# Mutating a minibinder against a YhgA-like domain protein

Target sequence: MVRLKGKNSDQLFKRLKENAEQGLKPTKADLVSLLLTPLMSGRLRIEERIIKSLNILQNSRELITEVELEKMQAVLYTLADKFLNETELSRVKEMIAMTKLGEMLVEDGIKRGIERGLEEGMEKGIVETCRV

Starting binder sequence: ESLKERIDEVVALFAKAAKVYNKEEFVEYIQKAMDKLEELKEVLEEEEEEEEEEEVDEKLYKLLLDILFEIAAAAFEKKQ

Predicted structure:
Amino acid sequence: MVRLKGKNSDQLFKRLKENAEQGLKPTKADLVSLLLTPLMSGRLRIEERIIKSLNILQNSRELITEVELEKMQAVLYTLADKFLNETELSRVKEMIAMTKLGEMLVEDGIKRGIERGLEEGMEKGIVETCRV
Amino acid sequence: ESLKERIDEVVALFAKAAKVYNKEEFVEYIQKAMDKLEELKEVLEEEEEEEEEEEVDEKLYKLLLDILFEIAAAAFEKKQ
Repeated sequence: MVRLKGKNSDQLFKRLKENAEQGLKPTKADLVSLLLTPLMSGRLRIEERIIKSLNILQNSRELITEVELEKMQAVLYTLADKFLNETELSRVKEMIAMTKLGEMLVEDGIKRGIERGLEEGMEKGIVETCRV
Repeated sequence: ESLKERIDEVVALFAKAAKVYNKEEFVEYIQKAMDKLEELKEVLEEEEEEEEEEEVDEKLYKLLLDILFEIAAAAFEKKQ
């Protein structure tokens, strides 16, 4: 589990790069940690962390479902939209749009996921995870 | 403390994070929620025994992603 205060995003990115050089794939926990890098400490600007995280997610598509990928992209996009200025946000949008399918899915997927997530995800997901 | 009370606490902290616009407050609530989620993981691992540890981790990973997505949804709605 990720602790934001005790985590440095530079260390996460370095570990993932070194693991990839040795043929090791990220874990799902690693991928979720990427989503939190904009909130961690580190030397990279927040927009750079988001872009790096998007690149790693794109290269890890075989490890997750398309729905999981869409949720992860939506989280990173929303953090970008919340905390980045217009110029920085445009770069994040361009990165997502460069994955032809991502452009269409980001706009529609974010809106649709937001509407359904508020009603279903919190209640259902927590109950199922914690013992049903 | 019951399992339901622990879950309610985690949800309440994430819900507070969704309502703040200030980055520092957002990070504080997310950190508190993550700490409580880690406590929940430890309780679940004690109840599920050792052979289900990987299944507990997988369930908590999916829960965390869903919660982060719901926080994103709430933040997006306020910006409109």

The target is a putative transposase from Lachnospiraceae, a YhgA-like domain-containing protein, and the sequence may cover just one domain. The site is mostly helical, with hydrophobic target residues such as Val32, Leu36, Leu39 and Val75 bordered by Lys28, Lys71, Asp81 and Lys82. The 80-residue binder meets it mainly through its second and third helices.

Nothing here is measured: every structure and every effect on binding is a model's prediction. Each step mutates the best design so far and is compared with it.

## Step 1: Val27 to Glu

Val27, in the binder's second helix, packs against target Leu39. With Glu in its place, what follows for predicted binding is impairment. No reliable pose emerges, perhaps because a carboxylate is a poor partner for leucine. Val27 stays.

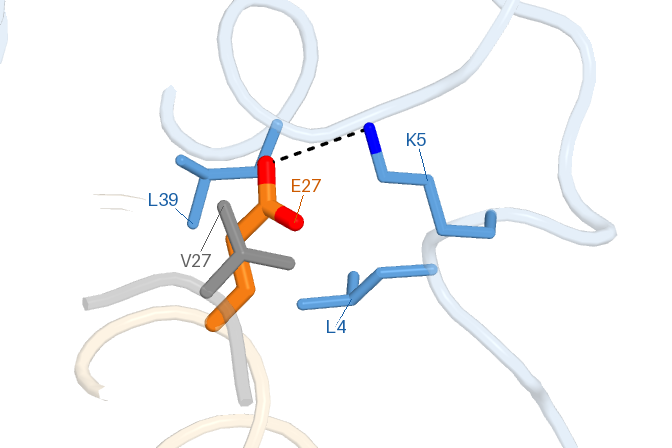
Val27 to Glu near target Leu4, Lys5 and Leu39, with the old side chain gray, the new one orange and target residues blue. Here and below, any dashes link polar atoms that lie close in one sampled model; the text follows the consensus of the predictions, so the two can differ.

## Step 2: Glu48 to Ala, Leu60 to Glu

Binder Glu48, in a loop, forms a salt bridge with target Arg131, while Leu60 in the third helix grazes target Met1 and Thr129. The pair is predicted to weaken binding and is dropped. The pose is uncertain, and either the missing bridge or the new charge at 60 could be responsible.

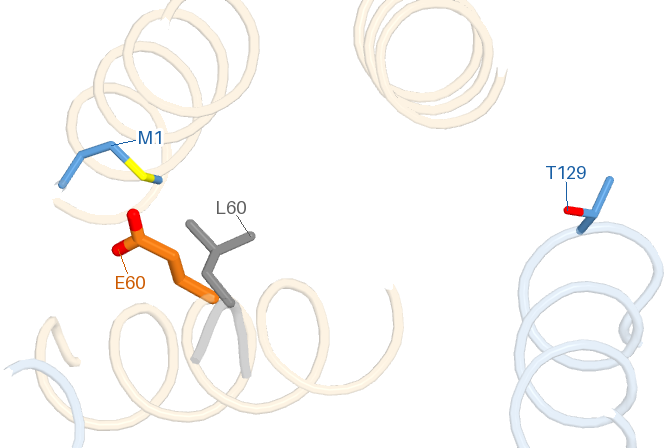
Leu60 to Glu, with target Met1 and Thr129.

## Step 3: Lys23 to Asp

Binder Lys23, early in the second helix, rests against target Ile46 and Phe83. Modelling Asp here suggests better binding, and this becomes the best design so far.

Asp23 still touches target Phe83 and forms a salt bridge with target Lys82, so an attraction probably replaces a repulsion between lysines. The pose also shifts: binder Val27 moves from target Leu39 to Val2 and Arg3, binder Gln31 reaches target Lys5, and binder Val20 loses its backbone hydrogen bond to target Lys82.

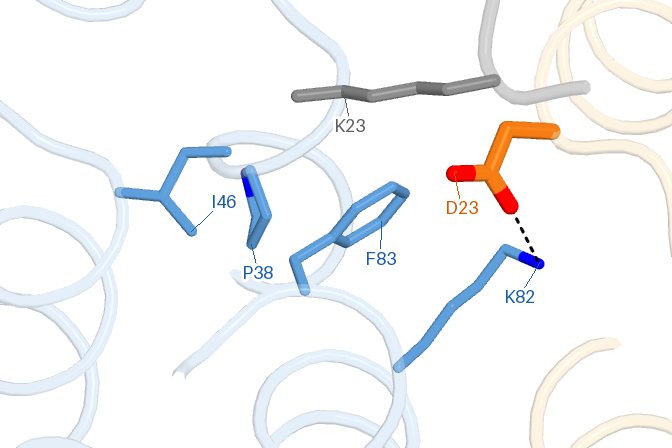
Lys23 to Asp, with target Pro38, Ile46, Lys82 and Phe83.

## Step 4: Val27 to Phe, Leu65 to Val

Binder Val27 now lies against target Val2 and Arg3, and Leu65 in the third helix against target Glu68, Lys71 and Met72. The predicted result of changing both is severe impairment, with no dependable pose. Phe may crowd its site, or Val may fall short of Leu's reach. Neither is kept.

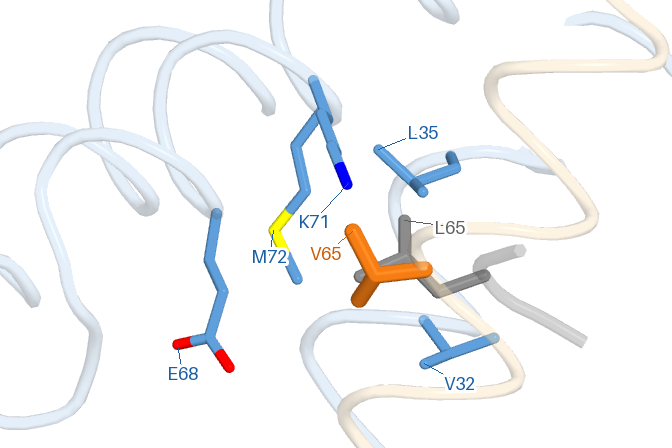
Leu65 to Val, with target Val32, Leu35, Glu68, Lys71 and Met72.

## Step 5: Asp66 to Ser, Leu68 to Asp, Glu70 to Ala

In the binder's third helix, Asp66 pairs with target Lys71, Leu68 nestles against target Leu35, Leu36 and Val75, and Glu70 pairs with target Arg112 while touching target Ile126. These mutations greatly weaken predicted binding and are discarded. The binder cannot be placed with confidence. Putting a charge into a hydrophobic patch is a plausible cause, but so is removing the salt bridges.

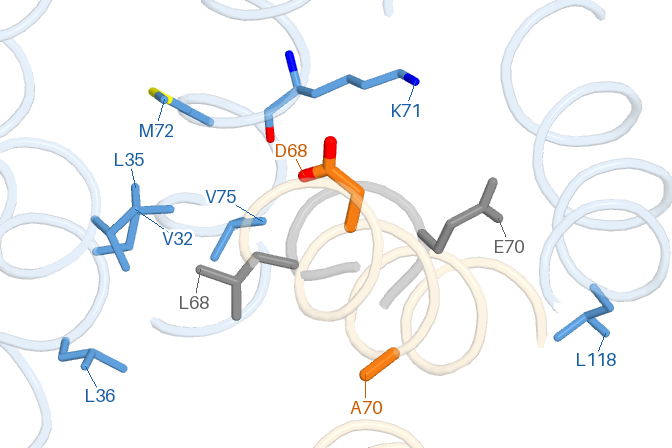
Leu68 to Asp and Glu70 to Ala, with target Leu35, Leu36, Lys71 and Val75.

## Step 6: Phe14 to Asp, Phe26 to Tyr, Ala73 to Arg

Binder Phe14, in the first helix, has no lasting target contact. Phe26 packs against target Leu39, Leu79 and Lys82, and Ala73 brushes target Arg112. Modelling the three mutations suggests essentially unchanged binding, so they are not adopted.

The pose shifts, but Tyr26 keeps the same partners, which suggests that the aromatic ring can carry a hydroxyl. Asp14 and Arg73 make no stable contact with the target.

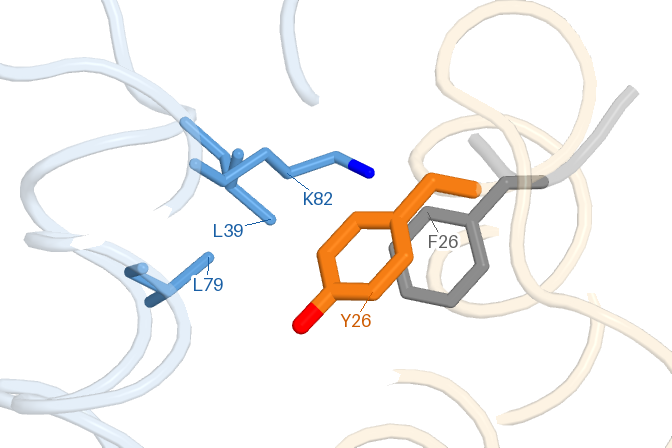
Phe26 to Tyr, with target Leu39, Leu79 and Lys82, and the old binder laid onto the new pose.

## Step 7: Tyr61 to Lys, Glu70 to Pro

Binder Tyr61 lies against target Lys28 and Val32 and hydrogen-bonds to target Glu68. Binder Glu70 still contacts target Arg112 and Ile126. The computed effect of the pair is heavy impairment, without a trustworthy pose, and both are dropped. Proline may distort the third helix, and Lys61 may be repelled by target Lys28.

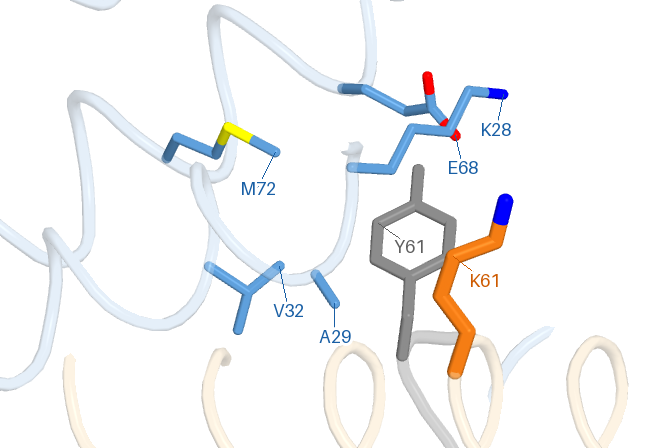
Tyr61 to Lys, with target Lys28, Val32 and Glu68, and the variant laid onto the earlier design's pose.

## Step 8: Phe69 to Leu

Binder Phe69 reaches from the third helix to target Lys71, Ala74, Met104, Leu105 and Asp108. Leu is predicted to weaken binding sharply, and no convincing pose remains. Since this mutation stands alone, hydrophobicity by itself seems insufficient: the site probably needs the ring's size and flat shape. Phe69 stays.

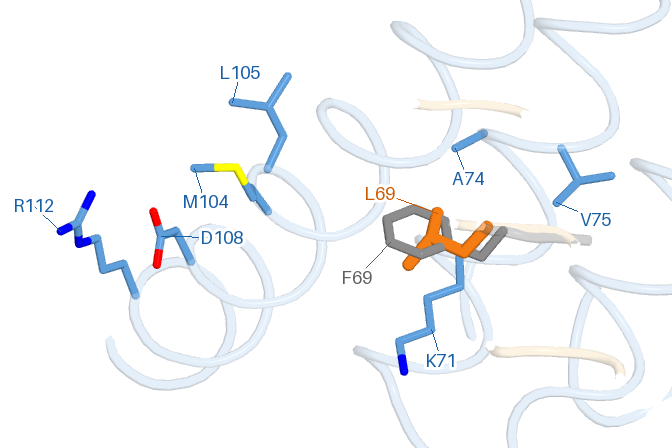
Phe69 to Leu, with target Lys71, Ala74, Met104, Leu105 and Asp108.

## Step 9: Lys62 to Ser

Lys62, in the binder's third helix, has no persistent target contact. Modelling Ser suggests better binding, and the mutation is carried forward.

Ser62 hydrogen-bonds to target Lys28. In the shifted pose, binder Glu58 gains a salt bridge to that lysine, while binder Glu70 loses its bridge to target Arg112. As in step 3, removing a positive charge near a target lysine probably helps.

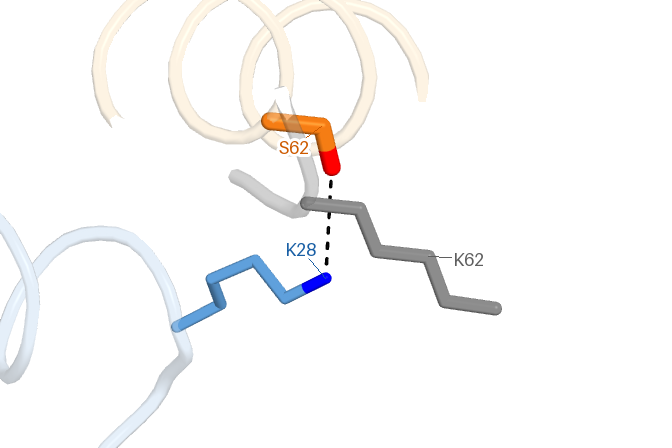
Lys62 to Ser, with target Lys28.

## Step 10: Phe76 to Gln

Binder Phe76, late in the third helix, packs against target Ile110, Lys111 and Ile114. With Gln, the expected consequence for binding is impairment. Gln76 instead touches target Tyr77 and hydrogen-bonds to target Thr78. In this design, that apparently fails to repay the lost hydrophobic packing, and the mutation is set aside.

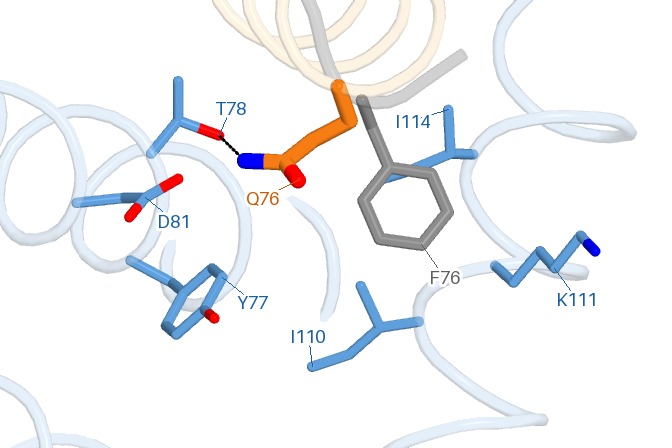
Phe76 to Gln, with target Tyr77, Thr78, Ile110, Lys111 and Ile114.

## Step 11: Asp23 to Asn, Glu24 to Val, Leu68 to Lys

Binder Asp23 pairs with target Lys82 and touches target Phe83, Glu24 skims target Val2, and Leu68 sits against target Leu36 and Val75. The trio weakens predicted binding drastically, leaves the pose unresolved and is rejected. Asn cannot form the salt bridge and Lys brings charge to a hydrophobic surface, so either could contribute.

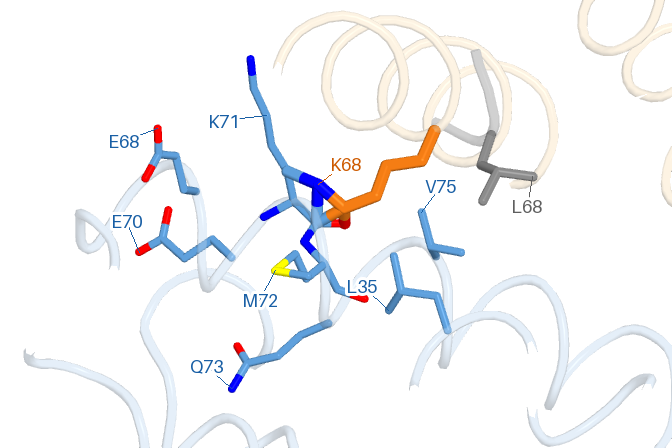
Leu68 to Lys, with target Leu35, Lys71, Met72 and Val75.

## Step 12: Phe69 to Tyr, Phe76 to Gln

Binder Phe69 now spans target Lys71, Ala74, Gly113, Ile114 and Gly117, and Phe76 lies on target Ile110, Lys111 and Ile114. Modelling the pair suggests poorer binding, so it is not kept.

The pose shifts. Tyr69 retains only target Lys71 and Ala74, and Gln76 again turns to target Tyr77 and Thr78. Lost packing around target Ile114 may be the cost, but Gln76 was already unfavorable alone, so the tyrosine's share is unclear.

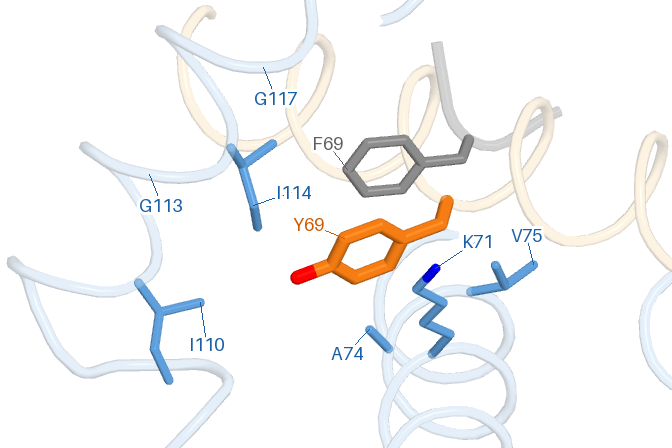
Phe69 to Tyr, with target Lys71, Ala74, Gly113, Ile114 and Gly117.

## Step 13: Leu68 to Glu, Phe69 to Met, Phe76 to Val

Binder Leu68 covers target Leu36 and Val75, while Phe69 and Phe76 both reach the target helix carrying Ile114. What follows from changing all three is a major predicted impairment, with no credible pose. The added charge and the missing rings probably undo much of the hydrophobic interface. None is retained.

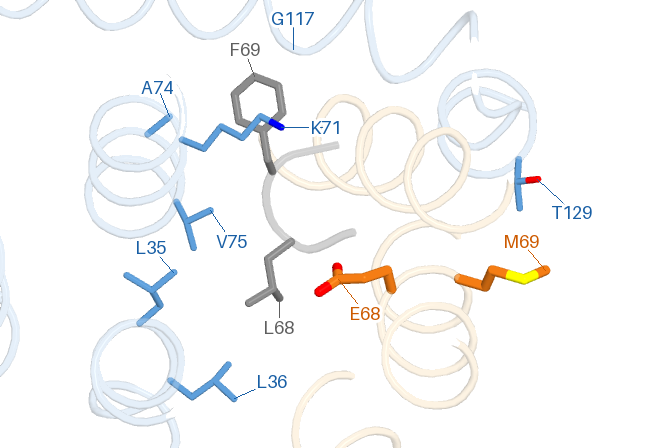
Phe69 to Met and Leu68 to Glu, with target Leu36, Ala74 and Val75, and the variant laid onto the earlier design's pose.

## Step 14: Phe14 to Leu

Binder Phe14 has no regular contact with the target. Leu weakens predicted binding and is dropped. The pose shifts, although Leu14 makes no steady contact either. The contacts do not explain the result, particularly as the variant carrying Asp14 in step 6 held level.

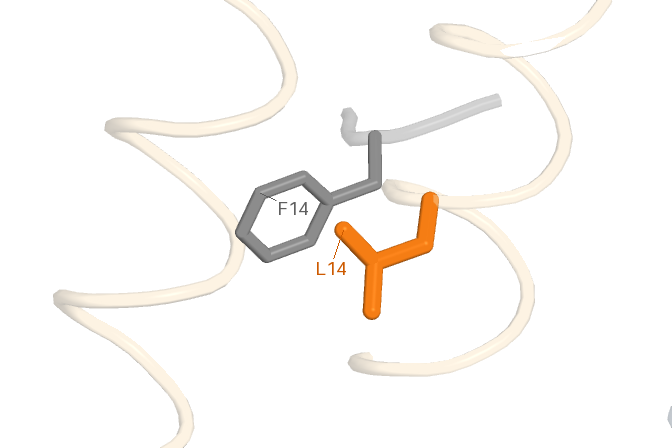
Phe14 to Leu, with no target residue close enough to be drawn.

## Step 15: Tyr21 to Thr, Glu42 to Ala, Glu58 to Thr

Binder Tyr21, in a loop, lightly touches target Lys82. Glu42 in the second helix has no stable target partner, and Glu58 forms a salt bridge with target Lys28. Modelling these mutations suggests better binding, and all three are carried forward.

Thr21 still only grazes target Lys82, and neither Ala42 nor Thr58 holds a target contact. The bridge from position 58 appears dispensable, but the contacts do not account for the gain.

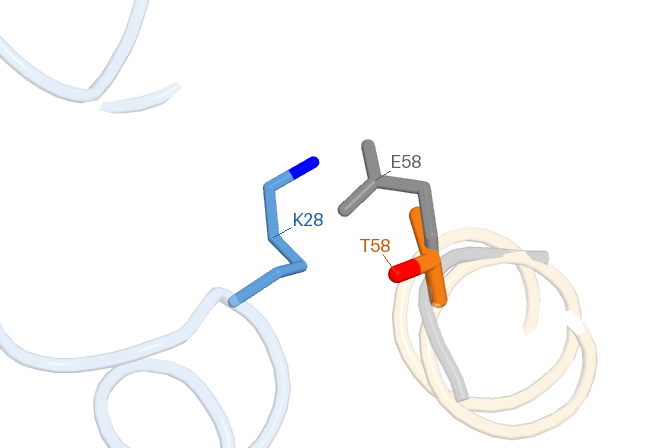
Glu58 to Thr, with target Lys28.

## Step 16: Ala33 to Gly, Phe76 to Gln

Ala33, in the binder's second helix, makes no lasting target contact, while Phe76 packs on target Ile110, Lys111 and Ile114. The predicted result of the pair is enhancement, and both are kept.

Gly33 holds no target contact. Gln76 meets target Tyr77 and hydrogen-bonds to target Thr78 as before, but now also keeps hold of target Ile110. Binder Tyr61 gains packing against target Lys28. Given steps 10 and 12, Gln76 seems to depend on context: Gly33 or the step 15 mutations may let the helices settle differently.

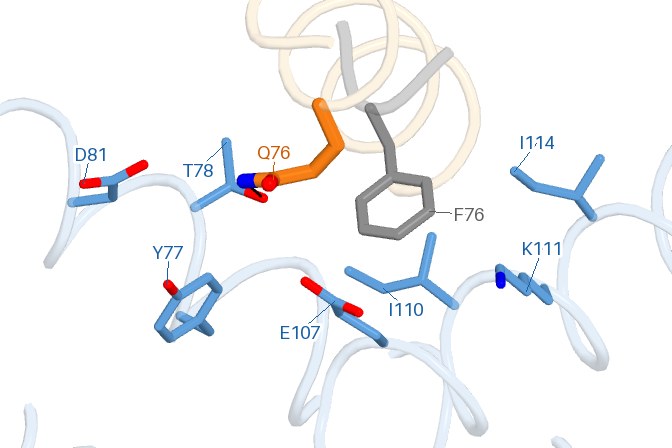
Phe76 to Gln, with target Tyr77, Thr78, Ile110 and Ile114.

## Step 17: Leu63 to Tyr

Leu63, in the binder's third helix, makes glancing contact with target Ile126. Tyr is predicted to weaken binding and is not kept. It finds no steady target partner, and so small a change in contacts leaves the cause unclear.

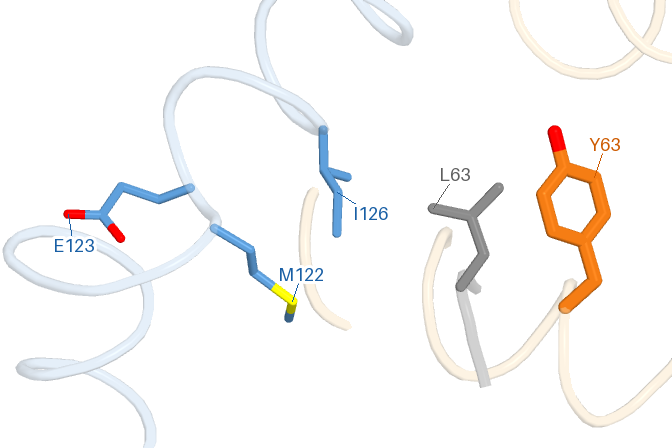
Leu63 to Tyr, with target Met122, Glu123 and Ile126.

## The final design

The best design overall comes from step 16 and carries Tyr21 to Thr, Lys23 to Asp, Ala33 to Gly, Glu42 to Ala, Glu58 to Thr, Lys62 to Ser and Phe76 to Gln. It is predicted to bind far better than the starting design, with a confidently modelled interface.

Final binder sequence: ESLKERIDEVVALFAKAAKVTNDEEFVEYIQKGMDKLEELKAVLEEEEEEEEEEEVDTKLYSLLLDILFEIAAAAQEKKQ

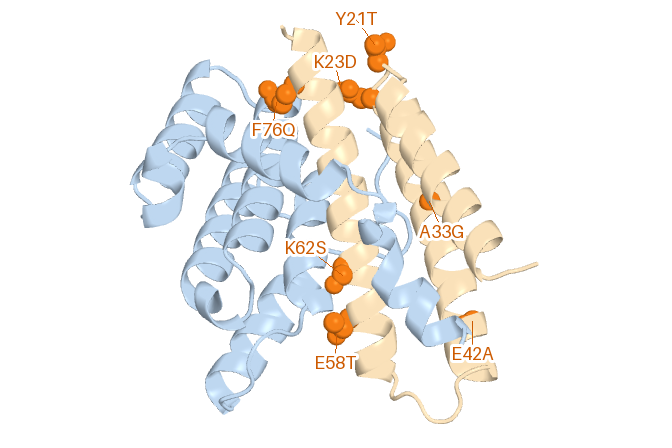
The final complex, with the target pale blue, the binder pale orange and side chains that differ from the start as orange spheres.

## What this target wants

The predictions favor a hydrophobic center. In the binder's third helix, Tyr61, Leu64 and Leu65 gather around target Val32, Leu68 covers target Leu35, Leu36 and Val75, and Phe69 packs on target Lys71, Ala74 and Gly113. In the second helix, an aromatic ring at 26 meets target Leu39 and Leu79, while Val27, Ile30 and Gln31 hold the target's N-terminal loop.

Around that center, they favor complementary polar side chains: binder Asp23 for target Lys82, a small hydrogen-bonding residue at 62 for target Lys28, binder Asp66 for target Lys71 and binder Lys79 for target Asp81. Gln76, which bonds to target Thr78, is favored only alongside the other late mutations.

They disfavor lysine at binder positions 23 and 62, Glu at 27, Tyr at 63, and Leu at 14 or, most strongly, at 69. Charge at 68 and proline within the third helix also look best avoided, though both were tried only alongside other mutations.